Engineer: The target is ribose-phosphate pyrophosphokinase from Gammaproteobacteria, possibly just one domain of it: MTFAGRDCVLVDDMIDTGGTLCKAAEALKERGAKRVFAYATHPIFSGNAANNLRNSVIDEVVVCDTIPLSDEIKSLPNVRTLTLSGMLAEAIRRISNEESISAMFEH

The starting binder is an antibody Fv: VH: QVQLVQSGAEVKKPGASVKVSCKASGYTFTDYFMNWVRQAPRQGLEWMGMILPSKGTIRYAQKFKDRVTMTRDTSTSTVYMELSSLRSEDTAVYYCARVANEIKSRIPAYWGQGTLVTVSS VL: DIVMTQTPLSLSVTPGQPASISCRSSESLRNLDGRDLLYWYLHKPGQPPQLLIYLASNRYSGVPDRFSGSGSGTDFTLKISRVEAEDVGVYYCMQQLGLQGTFGGGTKVEIK

With each chain numbered sequentially, where do they meet?

Analyst: The heavy chain covers target R54 and N55 and the stretch from K74 to V79. The light chain reaches target K29, K34, R35, V57, D59 and R94. These structures and all the binding effects are predictions, so they may be mistaken.

Engineer: What does light L32->A do in CDR-L1?

Analyst: Predicted affinity falls. Leucine rests against target R94, while the alanine mutant cannot be placed reliably. A methyl group is probably too short to cover the arginine's hydrocarbon stem.

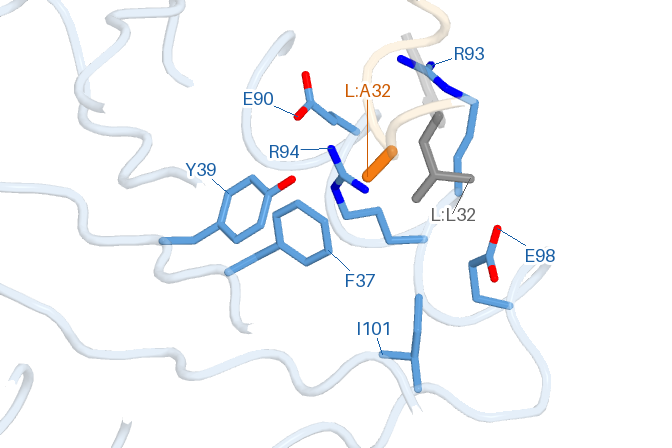
Light L32->A overlaid on the earlier pose near target E90, R93 and R94, with the old side chain gray, the new one orange and target residues blue. In every panel, a dashed line is a polar contact in that particular model; the text counts only contacts that most of the models share.

Engineer: And heavy D31->F in CDR-H1?

Analyst: It is a poorer predicted binder. Aspartate forms a salt bridge with target R54. Phenylalanine's position is uncertain, but it has no charge to offer that arginine, which may explain the loss.

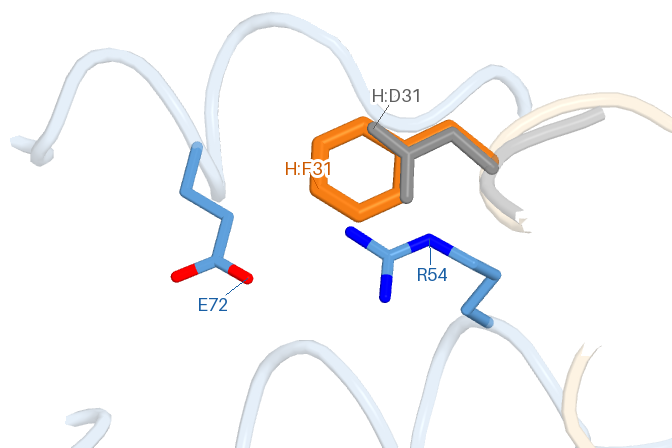
Heavy D31->F with target R54 and E72.

Engineer: How about light G98->K in CDR-L3?

Analyst: The modelled interface deteriorates. Glycine's backbone hydrogen-bonds to target K29 and D59, and the lysine mutant has no dependable pose. A long side chain may obstruct that close approach or change the loop's shape.

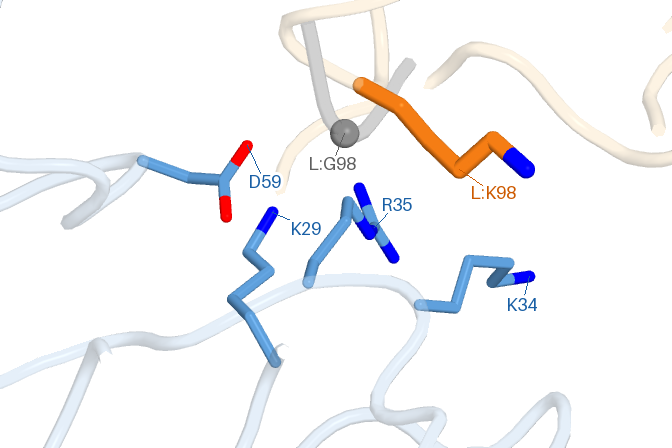
Light G98->K with target K29, K34, R35 and D59.

Engineer: What happens with heavy T57->F in CDR-H2?

Analyst: It is predicted to bind more weakly. Threonine lies against target N55 and hydrogen-bonds to its backbone. Phenylalanine lacks the hydroxyl and is much bulkier; either could matter, and its placement is unresolved.

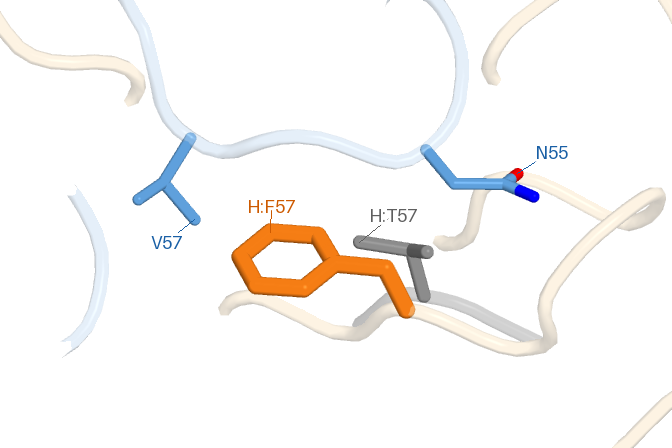
Heavy T57->F overlaid on the earlier pose, with target N55 and V57.

Engineer: And light L99->I in CDR-L3?

Analyst: Predicted affinity falls. Leucine makes a hydrophobic contact with target V57, whereas isoleucine's contacts are unclear. The two are the same size, so branching nearer the backbone may spoil the fit here.

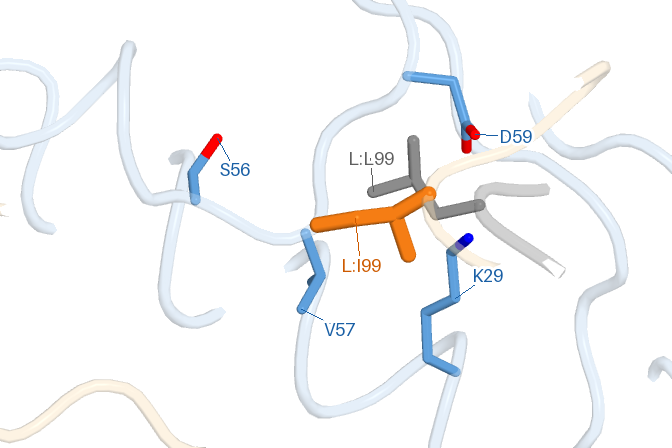
Light L99->I with target K29, S56, V57 and D59.

Engineer: What about heavy L52->I in CDR-H2?

Analyst: It is a far better predicted binder and replaces the start as the incumbent, the best design so far. Leucine touches target R54 and N55; isoleucine keeps only N55. The gains lie elsewhere: heavy S54 settles against target N55, light N31 hydrogen-bonds to target E60, and light L32 meets target E90. The altered branching may let the whole Fv seat differently.

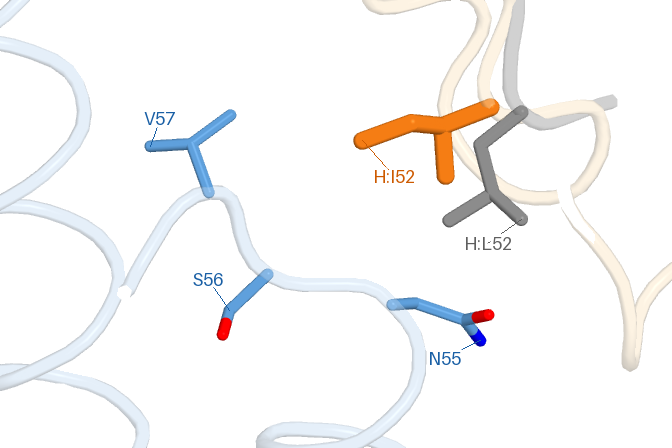
Heavy L52->I with target N55, S56 and V57, the old binder overlaid on the new pose.

Engineer: On that background, what does heavy S54->D do in the same loop?

Analyst: Predicted affinity rises, and this mutant becomes the incumbent, carrying both substitutions. Serine touches target N55 and hydrogen-bonds to it; aspartate keeps the contact without the bond. That does not explain the gain, though a negative charge might suit a surface bearing target R54.

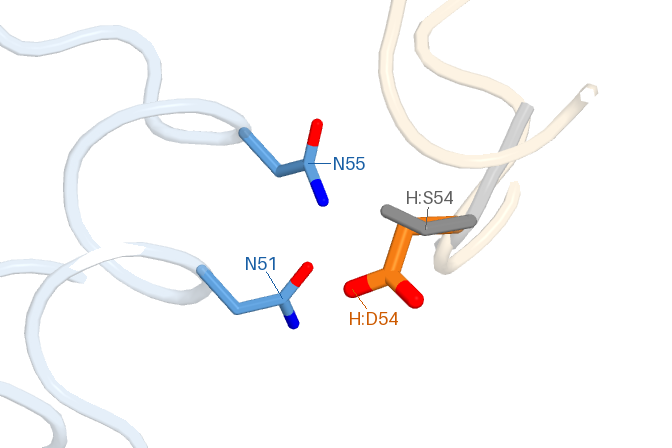
Heavy S54->D with target N51 and N55.

Engineer: And heavy I58->T, also in CDR-H2?

Analyst: Predicted affinity is about unchanged, so the incumbent stays. Neither side chain touches the target consistently, which probably explains the tolerance. Light L32 loses its contact with target R93 at no evident cost.

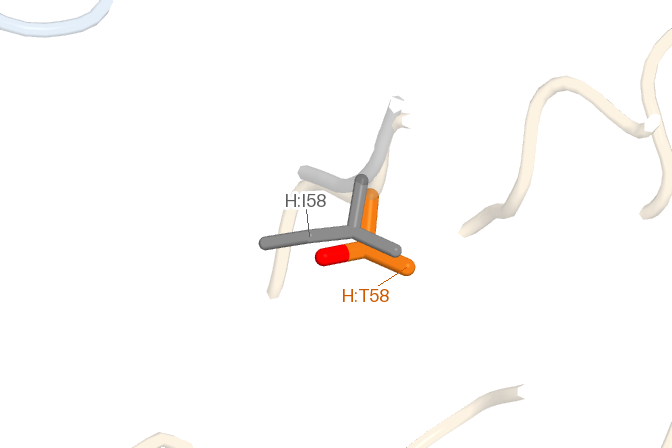
Heavy I58->T, with no target residue near enough to be drawn.

Engineer: How does heavy D54->N fare?

Analyst: It is predicted to bind far more weakly. Asparagine still lies against target N55, but heavy T30 loses its backbone hydrogen bond to that residue, and heavy D31 loses both its packing and its salt bridge with target R54. Since neutral serine and asparagine both trail aspartate, the charge seems to matter, perhaps by helping to position the neighboring CDR-H1.

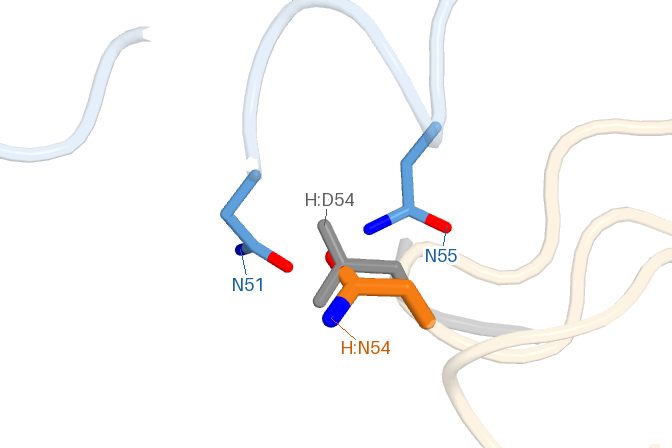
Heavy D54->N with target N51 and N55.

Engineer: What about light R35->Y in CDR-L1?

Analyst: That mutant is a poorer predicted binder. Arginine forms a salt bridge with target E60, although it also sits near the positive target R80. Tyrosine makes no lasting contact. Apparently the bridge is worth more than relief from that repulsion.

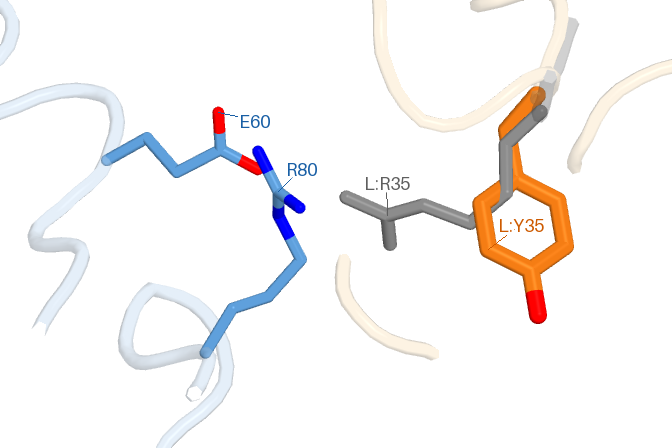
Light R35->Y with target E60 and R80.

Engineer: And light N31->I in the same loop?

Analyst: The modelled interface deteriorates sharply. Asparagine hydrogen-bonds to target E60 and R94, while isoleucine only grazes target R35 and E60. Packing also disappears between heavy D31 and target R54, heavy N101 and target P77, and light L32 and target R93. An amide both donates and accepts hydrogen bonds, which likely suits a spot between opposite charges better than a hydrocarbon does.

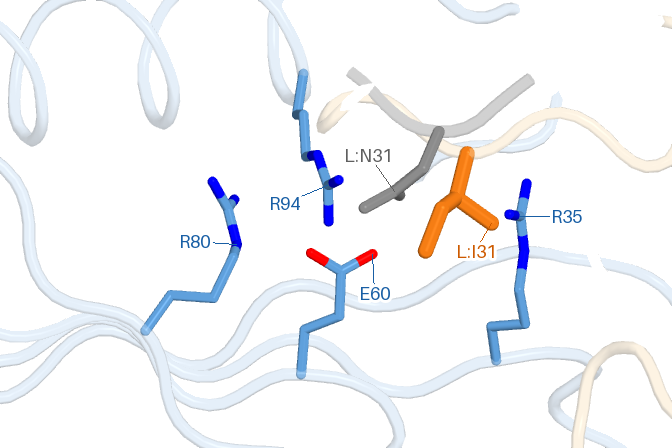
Light N31->I with target R35, E60, R80 and R94.

Engineer: What does heavy T57->V do?

Analyst: Predicted binding stays about level, and the incumbent keeps threonine. In this background its hydroxyl hydrogen-bonds to target E26; valine just brushes target E26 and V57. The bond therefore looks dispensable. Bulk may have been phenylalanine's problem, although that substitution belongs to a different background.

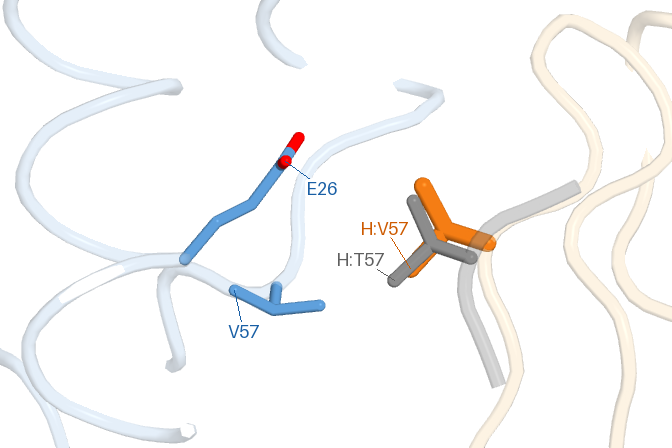
Heavy T57->V with target E26 and V57.

Engineer: How about heavy K104->G in CDR-H3?

Analyst: Predicted affinity falls steeply. Lysine lies along target P77 and hydrogen-bonds to the backbone of target K74 and L76. No trustworthy pose emerges with glycine. It removes both the long stem and the amino group that can reach backbone carbonyls, and may loosen the loop too.

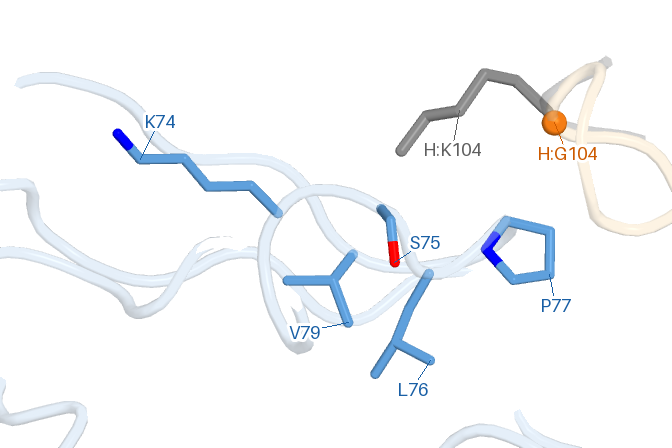
Heavy K104->G overlaid on the earlier pose, with target K74, L76 and P77.

Engineer: And heavy F33->L in CDR-H1?

Analyst: It is a much poorer predicted binder. The ring rests on target N55, whereas leucine has no consistent partner. Heavy K55 gains a hydrogen bond to target N52 and contact with target N55, and light L32 picks up target F37. However, the hydrogen bonds from heavy T30 to target N55 and light N31 to target R94 vanish, as does heavy R59's packing against target K29. The ring may brace an arrangement that the new contacts cannot replace.

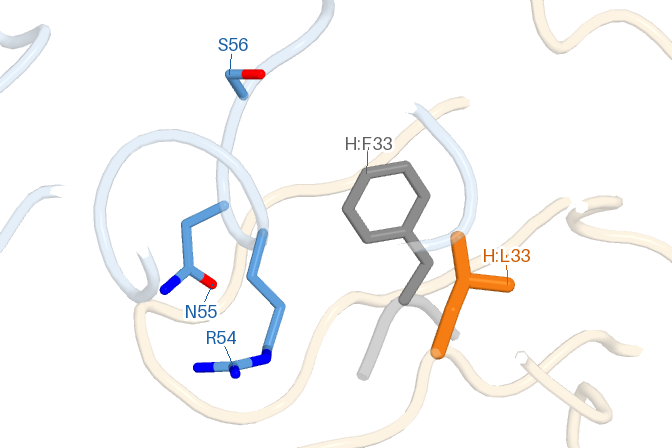
Heavy F33->L with target R54, N55 and S56.

Engineer: What happens with heavy R106->H in CDR-H3?

Analyst: It is predicted to bind much more weakly. Arginine hydrogen-bonds to the backbone of target S56 and I58 while leaning on target P77 and N78. Histidine's placement is uncertain; being shorter and mostly neutral, it probably cannot span both loops.

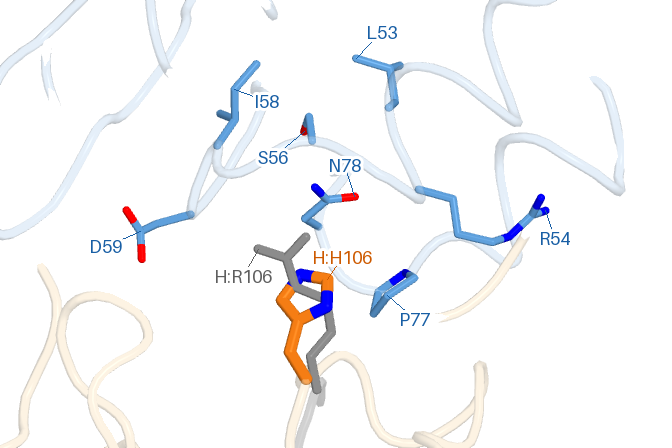
Heavy R106->H with target S56, I58, P77 and N78.

Engineer: And heavy R106->S?

Analyst: The modelled interface deteriorates greatly, again without a reliable pose. Serine can hydrogen-bond, but has little reach or packing surface. With histidine's result, this suggests the site needs arginine's length and guanidinium group.

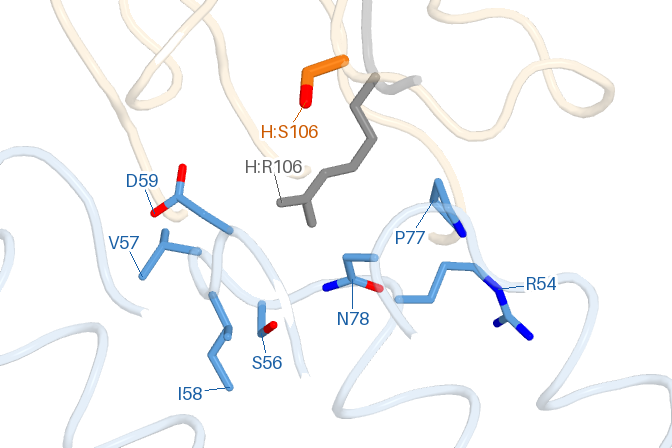
Heavy R106->S overlaid on the earlier pose, with target S56, I58, P77 and N78.

Engineer: Which design comes out best overall?

Analyst: The incumbent with heavy L52->I and heavy S54->D, a far better predicted binder than the start, though its interface is modelled with only moderate confidence: VH: QVQLVQSGAEVKKPGASVKVSCKASGYTFTDYFMNWVRQAPRQGLEWMGMIIPDKGTIRYAQKFKDRVTMTRDTSTSTVYMELSSLRSEDTAVYYCARVANEIKSRIPAYWGQGTLVTVSS VL: DIVMTQTPLSLSVTPGQPASISCRSSESLRNLDGRDLLYWYLHKPGQPPQLLIYLASNRYSGVPDRFSGSGSGTDFTLKISRVEAEDVGVYYCMQQLGLQGTFGGGTKVEIK

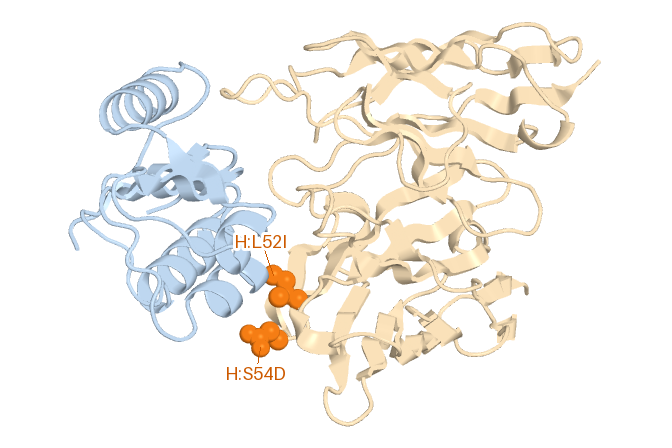
The whole final complex, with the target pale blue, the binder pale orange and the substituted side chains, heavy I52 and D54, as orange spheres.

Engineer: So what does this target want from a binder?

Analyst: The predictions favor long, positive side chains at heavy K104 and R106, reaching target backbone while flanking target P77. Around target R54 and N55, they favor an aromatic ring at heavy 33, isoleucine over leucine at heavy 52, and aspartates at heavy 31 and 54. On the light chain, they prefer the amide of N31 between target E60 and R94, a positive R35 paired with target E60, leucines at 32 and 99 for packing, and glycine at 98 for a close backbone approach.

They argue against shortening the CDR-H3 side chains, removing those charges, making light 31 hydrophobic, or adding bulk at light 98 or heavy 57. Valine at heavy 57 and threonine at heavy 58 are each tolerated, with no predicted gain.